Substitutions in an antibody Fv against Bacillus subtilis YfhJ

The site on YfhJ, an uncharacterized Bacillus subtilis protein, posed a mixed chemical problem. Its helices presented aromatic and aliphatic side chains beside acidic and basic ones, so a binder had to cover a greasy surface while accommodating the charges around it. All structures and outcomes here were computed predictions, not laboratory measurements.

Target sequence: MNMYIEKLTNLLLEKNEMISYIQAKTWVELLWSDFEATYAKAGHAYQGEKMTEKIVTQWIENYGGQLHLFQSSRNDVNDYLNQSRGLLH

Starting Fv: VH: QVQLQQSGPRLVRPSQTLSLTCAISGDFIGIGFFFASWIRQSPSRGLEWLGRTFFYSSDIDDYAVSVKSRITVNPDTSRNQFTLQLNSVTPEDTALYYCAREPSERDGDSEDFDYWGQGTLVTVSS VL: QSALTQPASVSGSPGQSITISCTGTSSDIVNINSVSWYQQHPDKAPKVLLYEVSKRPSGVSSRFSGSKSGNTASLTISGLQAEDQADYHCSSLASEATIVFGGGTKLTVL

Backbone model:
Amino acid sequence: MNMYIEKLTNLLLEKNEMISYIQAKTWVELLWSDFEATYAKAGHAYQGEKMTEKIVTQWIENYGGQLHLFQSSRNDVNDYLNQSRGLLH
Amino acid sequence: QVQLQQSGPRLVRPSQTLSLTCAISGDFIGIGFFFASWIRQSPSRGLEWLGRTFFYSSDIDDYAVSVKSRITVNPDTSRNQFTLQLNSVTPEDTALYYCAREPSERDGDSEDFDYWGQGTLVTVSS
Amino acid sequence: QSALTQPASVSGSPGQSITISCTGTSSDIVNINSVSWYQQHPDKAPKVLLYEVSKRPSGVSSRFSGSKSGNTASLTISGLQAEDQADYHCSSLASEATIVFGGGTKLTVL
Repeated sequence: MNMYIEKLTNLLLEKNEMISYIQAKTWVELLWSDFEATYAKAGHAYQGEKMTEKIVTQWIENYGGQLHLFQSSRNDVNDYLNQSRGLLH
Repeated sequence: QVQLQQSGPRLVRPSQTLSLTCAISGDFIGIGFFFASWIRQSPSRGLEWLGRTFFYSSDIDDYAVSVKSRITVNPDTSRNQFTLQLNSVTPEDTALYYCAREPSERDGDSEDFDYWGQGTLVTVSS
Repeated sequence: QSALTQPASVSGSPGQSITISCTGTSSDIVNINSVSWYQQHPDKAPKVLLYEVSKRPSGVSSRFSGSKSGNTASLTISGLQAEDQADYHCSSLASEATIVFGGGTKLTVL
């Protein structure tokens, strides 16, 4: 988990210069858990960390550069964004 | 707001492949993951879910048993699109075809199909 | 034949309450806890009314409510109005990560 999260955090920071390390790590953790929860809700058995890494990597490649502009109807995502912005002053 | 816009032919001959495209647009395309689905509707069978793909992975697909041997749903994330291919069609495949989105656990209220395309009536006839 | 069974039609008068059932033909195939309900007016795409049996999306009237008992989910429409005349569909998660729809119910408002 920690090695995958750090690798993906660094990838997201490479794609998006407008967010901090704390924000990037928070987003990666959210994306990681979101995939695993969504996949399980669909009725799939857990397939391991390498599958989750692949999926989060694909998301970052496609949308990571726009992440700082994202607005979501999900309260947990907005809460994390607001907390991260507060930490930046 | 997400919008789904469908395109594709409205007449297909028996034994050919039915191909439809669904384009996803909006001010911001979802922050979470989602499944992209195809559903069809006919007077005799009502709504029939055909299959789905996980938009960010070509390896995560689920298909209805009735069409599993003939169907492929493919994401194209670079164009924000996904496609239906249904091989070896017969007149029984005549239906109104919809694309629809299943939101992620974190992207919405976990509704099953929150956004639908406008529908494409496909006739399979010689 | 669908793994979810709905009555073909129901009817009611304005102001009345009506209930539409959605019954799984086998509990081994259908997860009744994942039932959703959709309203479909003529020439329109379906719109979600309820998900996870009884949860209502923002913007959907509280006249629409859901429940379950055994392997049957129910949609109840209270205070029936003319605009409620539509087709109603249930759906559920089924085996092997598939999704099934019921056959649909035509609601006629007198």

Binder residues carry H: for the heavy chain or L: for the light, and target residues have no prefix. Numbering is sequential along each chain.

Round 1 combined H:I31→V and H:E105→Q. The isoleucine had touched W27, W59, L67, F70 and V77, and the glutamate had formed a salt bridge with K41. The complex was predicted to form about as readily, so the start remained the current lead. Valine kept only W27 and F70, while glutamine lay against K41 without the charge pair, suggesting that some of the original contacts were dispensable.

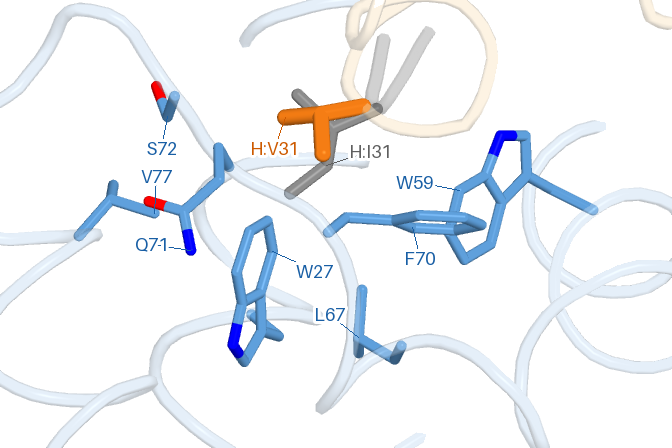
H:I31→V near W27, W59 and F70, with the old side chain gray, the new one orange and target residues blue. Only one of the repeated predictions is pictured each time, with dashes for its possible hydrogen bonds; some don't hold up in repeat predictions, and the text doesn't count them.

Round 2 tried H:S57→Q and H:D107→Y. The serine had only grazed I55 and Q58, and the aspartate S72 and R74. Bearing both, the binder was predicted to bind less strongly, and they were dropped. Glutamine reached K54 and I55, and tyrosine spread over W27, L30, D34 and V77. H:I31 lost V77 and H:I60 lost F35, so the larger side chains may have disturbed existing packing.

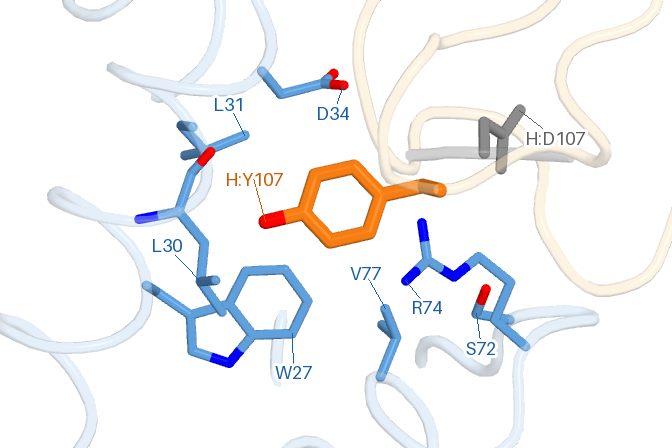
H:D107→Y with W27, L30, D34 and V77.

Round 3 paired H:I60→M with H:E111→W. The isoleucine had rested on F35, Y39, M51 and I55, while the glutamate had scarcely reached K41. Swapping these in left an about equally good binder in the model, and the lead stood. Methionine kept the same partners, as one hydrophobic side chain replacing another often can. Tryptophan met K41, a gain perhaps offset by losses such as the hydrogen bond from H:R52 to the A42 backbone.

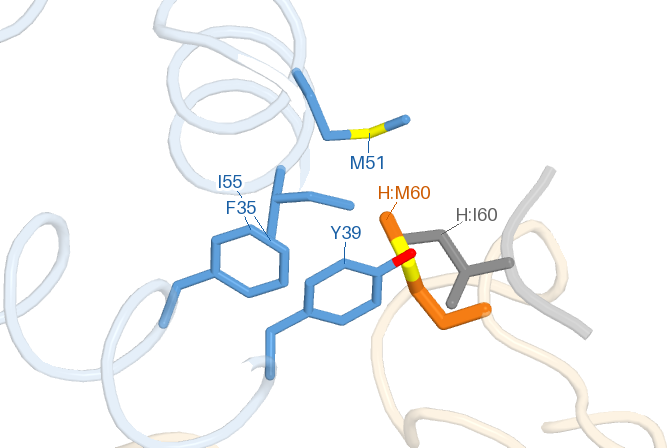
H:I60→M with F35, Y39, M51 and I55.

Round 4 introduced H:F35→Y in CDR-H1 and H:Y56→V in CDR-H2. The former position had contacted A42, the latter W59 and Y63. Predicted affinity rose, and this variant became the current lead. H:Y35 added T38, H:V56 sat against Q58 and W59, and H:S57 gained a hydrogen bond to Q58. The smaller valine may have let its loop settle against the helix, although neither substitution was tested alone.

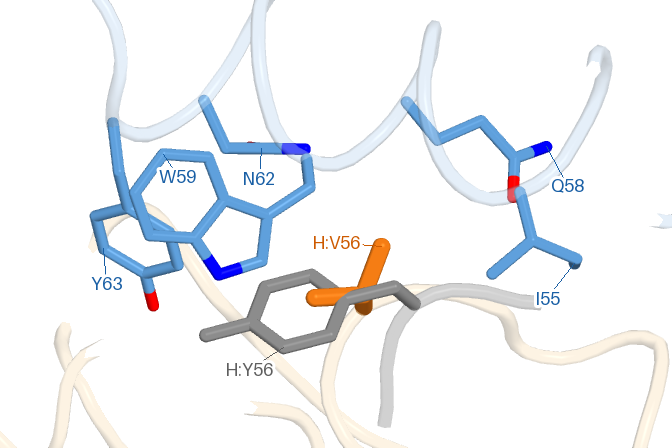
H:Y56→V with Q58, W59 and Y63.

Round 5 made H:I29→V and H:R106→T. The isoleucine had touched Y63, and the arginine had lain along L30 and D34, pairing with D76 close to the like-charged R74. The predicted change in binding was a decrease, and neither was kept. Threonine hydrogen-bonded to D34, valine nearly lost Y63, and H:V56 moved off Q58 and W59. Thinner packing along that helix was a plausible cause.

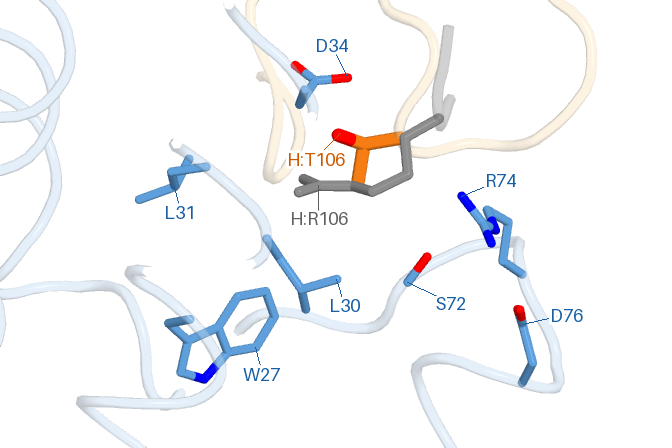
H:R106→T with L30, D34, R74 and D76.

Round 6 combined H:I60→M, where the isoleucine touched F35, Y39 and I55, with H:R106→I, which removed the partner of D76. Upon these substitutions, the modelled complex formed about as readily, and the lead was unchanged. Methionine added M51, and H:I106 kept both packing and a backbone hydrogen bond with D34. The D76 salt bridge therefore appeared unnecessary.

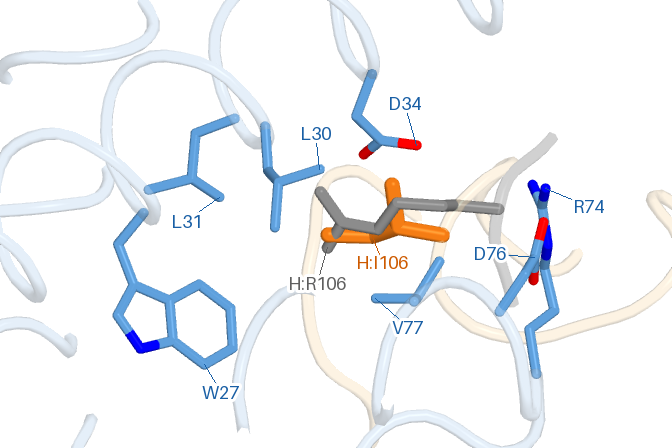
H:R106→I with L30, D34 and D76.

Round 7 tested H:V56→Y and H:S110→E. The valine had contacted Q58 and W59, and the serine backbone had hydrogen-bonded to K41. With this pair, the binder was predicted to bind far less strongly, and the variant was set aside. Tyrosine returned to W59 and Y63, H:S57 lost its bond to Q58, and glutamate kept the backbone bond without forming a salt bridge. This fitted a preference for a small residue at H:56, though the added charge may also have contributed.

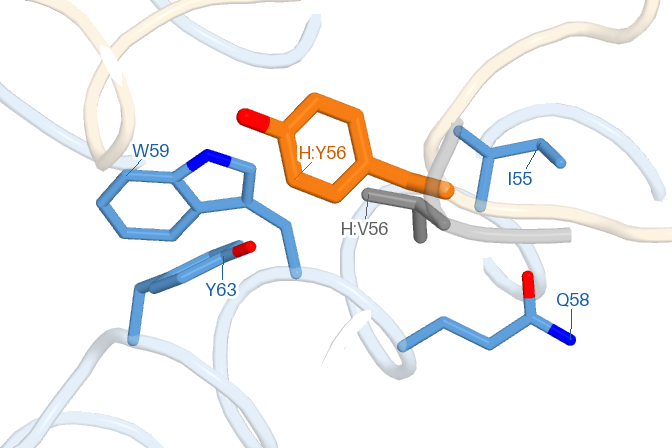
H:V56→Y with Q58, W59 and Y63.

Round 8 brought in H:F28→L and H:R106→S. The phenylalanine had no consistent contact in the current lead, whereas the arginine engaged L30, D34 and D76. The swap left a binder expected to be about as good, and it was not adopted. The pose shifted: leucine found Q66 and F70, serine only skimmed the target, and H:F33 lost L31, F35 and I55. Gains and losses may have cancelled.

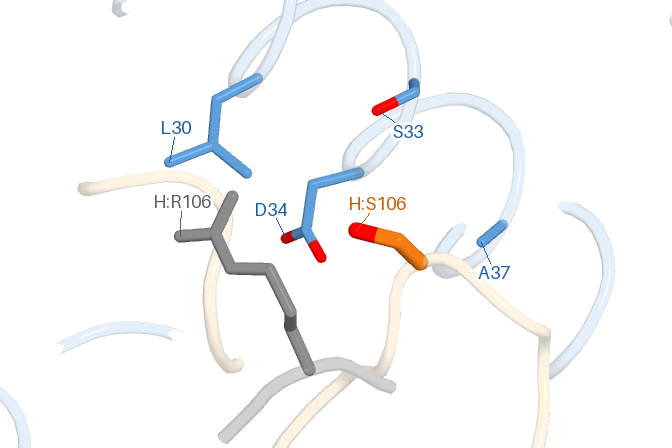
H:R106→S near L30, S33 and D34, with the old binder laid onto the new pose.

Round 9 joined H:F55→V with H:E105→Q. The phenylalanine had brushed Y63, and the glutamate had touched A37 and paired with K41. Computed affinity fell, so the lead stayed. Valine remained marginal at Y63, while glutamine held only backbone hydrogen bonds, to D34 and T38. Since the same glutamine was tolerated in round 1, the valine or the changed surroundings may have mattered, particularly as H:S57 again lost Q58.

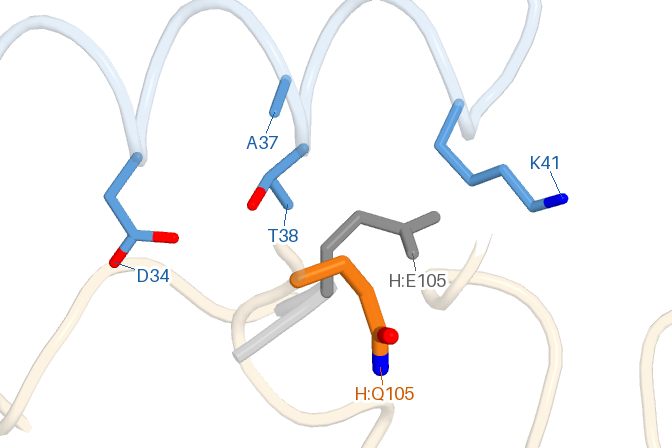
H:E105→Q with D34, A37, T38 and K41.

Round 10 made H:R106→E and L:A97→G. The arginine had sat by D34, R74 and D76, and the alanine against the loop residues G43 and H44. Predicted binding decreased, and both were discarded. Glutamate formed a salt bridge with R74, but glycine hardly reached the loop. Losing the alanine methyl group may have outweighed the new charge pair, though the effects were not separated.

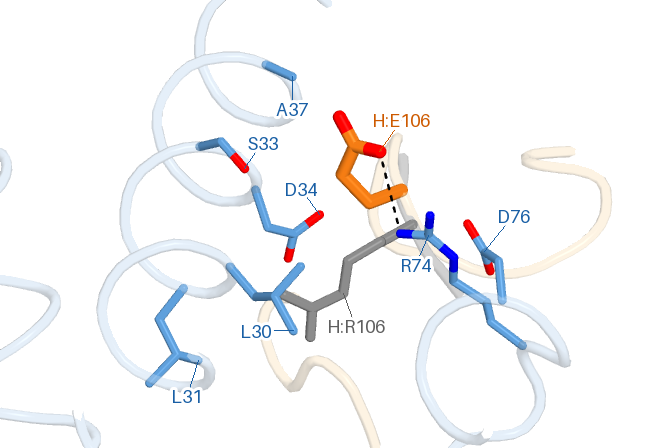
H:R106→E with D34, R74 and D76.

Round 11 tried H:I29→P and H:F54→L. The isoleucine had leaned on Y63, and the phenylalanine on F35 and I55. The complex was predicted to form more readily, making this the current lead. Proline retained Y63, leucine retained only F35, and H:R106 lost its bridge to D76. The contacts did not explain the gain, although proline might have steadied CDR-H1.

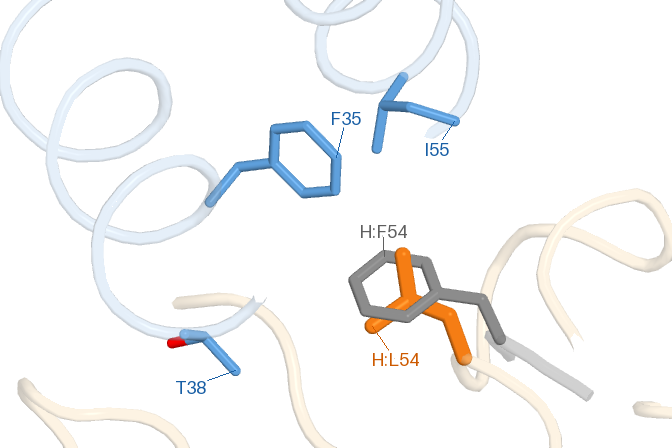
H:F54→L with F35, T38 and I55.

Round 12 introduced H:V56→S and L:A97→S. In this lead, the valine touched W59 and Y63, and the alanine G43 and H44. Bearing the two serines, the binder had roughly unchanged predicted strength, and neither was carried forward. H:S56 made a backbone hydrogen bond to N62, while L:S97 bonded to H44 and the backbones of A42 and G43. Polar contacts apparently compensated for lost packing.

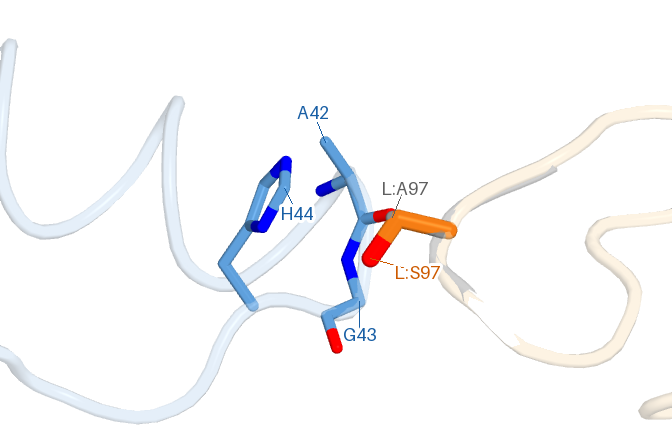
L:A97→S with A42, G43 and H44.

Round 13 shortened two CDR-H3 neighbours through H:E105→D and H:R106→S. The glutamate had rested on A37, and the arginine had contacted L30, S33 and D34. The exchange left a comparable binder in the prediction, and the lead stood. Their backbone hydrogen bonds to D34 and T38 survived, suggesting that this stretch did not rely on long side chains.

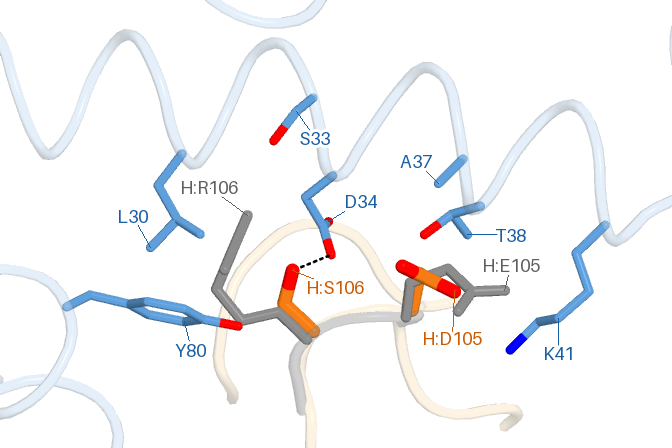
H:E105→D and H:R106→S with S33, D34, A37 and T38.

Round 14 combined H:P103→A and H:E111→L, at CDR-H3 positions that had no lasting contact with the target. Predicted affinity rose, and the variant became the current lead. Alanine still made no stable contact, but leucine lay against K41 and A42, and H:S104 and the H:G108 backbone hydrogen-bonded to K41. H:E105 gave up A37 and T38, and H:R106 its backbone bond to D34. Removing the proline, adding a nonpolar side chain, or both may have let the loop regroup around K41.

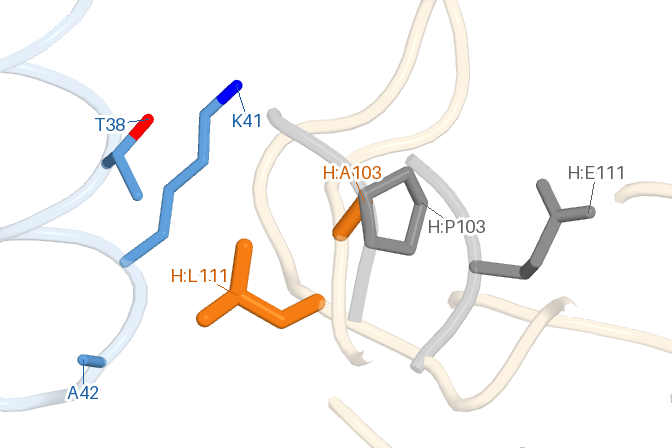
H:P103→A and H:E111→L shown with T38, K41 and A42, the old binder laid onto the new pose.

The round 14 design was the best overall, with a confidently modelled interface and far better predicted binding than the start. It carried H:I29→P, H:F35→Y, H:F54→L, H:Y56→V, H:P103→A and H:E111→L.

Final Fv: VH: QVQLQQSGPRLVRPSQTLSLTCAISGDFPGIGFFYASWIRQSPSRGLEWLGRTLFVSSDIDDYAVSVKSRITVNPDTSRNQFTLQLNSVTPEDTALYYCAREASERDGDSLDFDYWGQGTLVTVSS VL: QSALTQPASVSGSPGQSITISCTGTSSDIVNINSVSWYQQHPDKAPKVLLYEVSKRPSGVSSRFSGSKSGNTASLTISGLQAEDQADYHCSSLASEATIVFGGGTKLTVL

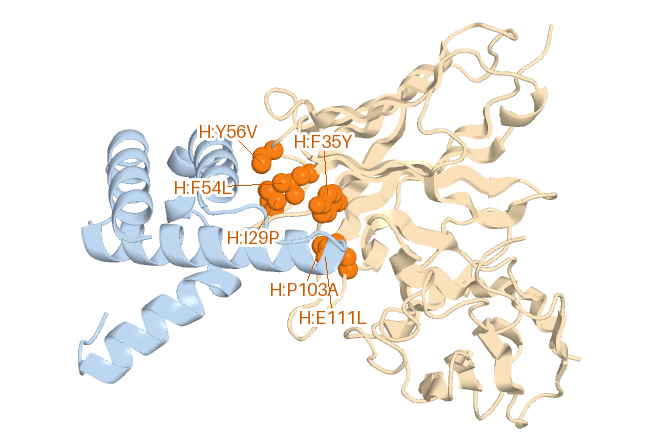
The whole final complex, with the target pale blue, the binder pale orange and side chains that differ from the start as orange spheres.

The predictions favored hydrophobic cover of the helices by the heavy chain. H:F33 lay among L31, F35, I55, V56 and W59, H:I31 covered W27, L67 and F70, and H:F28 and H:P29 met Y63. Aliphatic residues suited F35, with leucine at H:54 and isoleucine or methionine at H:60. The stretch from T38 to H44 suited H:Y35, H:L111 alongside H:A103, and alanine or serine at L:97. Polar contacts bordered this packing: H:S57 with Q58, H:D59 with K54, H:D62 with H44 and H:S104 with K41.

The predictions also favored a small residue at H:56 and did not require salt bridges from H:105 or H:106. They disfavored added bulk at H:57 and H:107, H:V29 with H:T106, H:V55 with H:Q105, H:E106 with L:G97, and most of all H:Y56 with H:E110. Because every substitution came in a pair, each single-position preference remained an inference.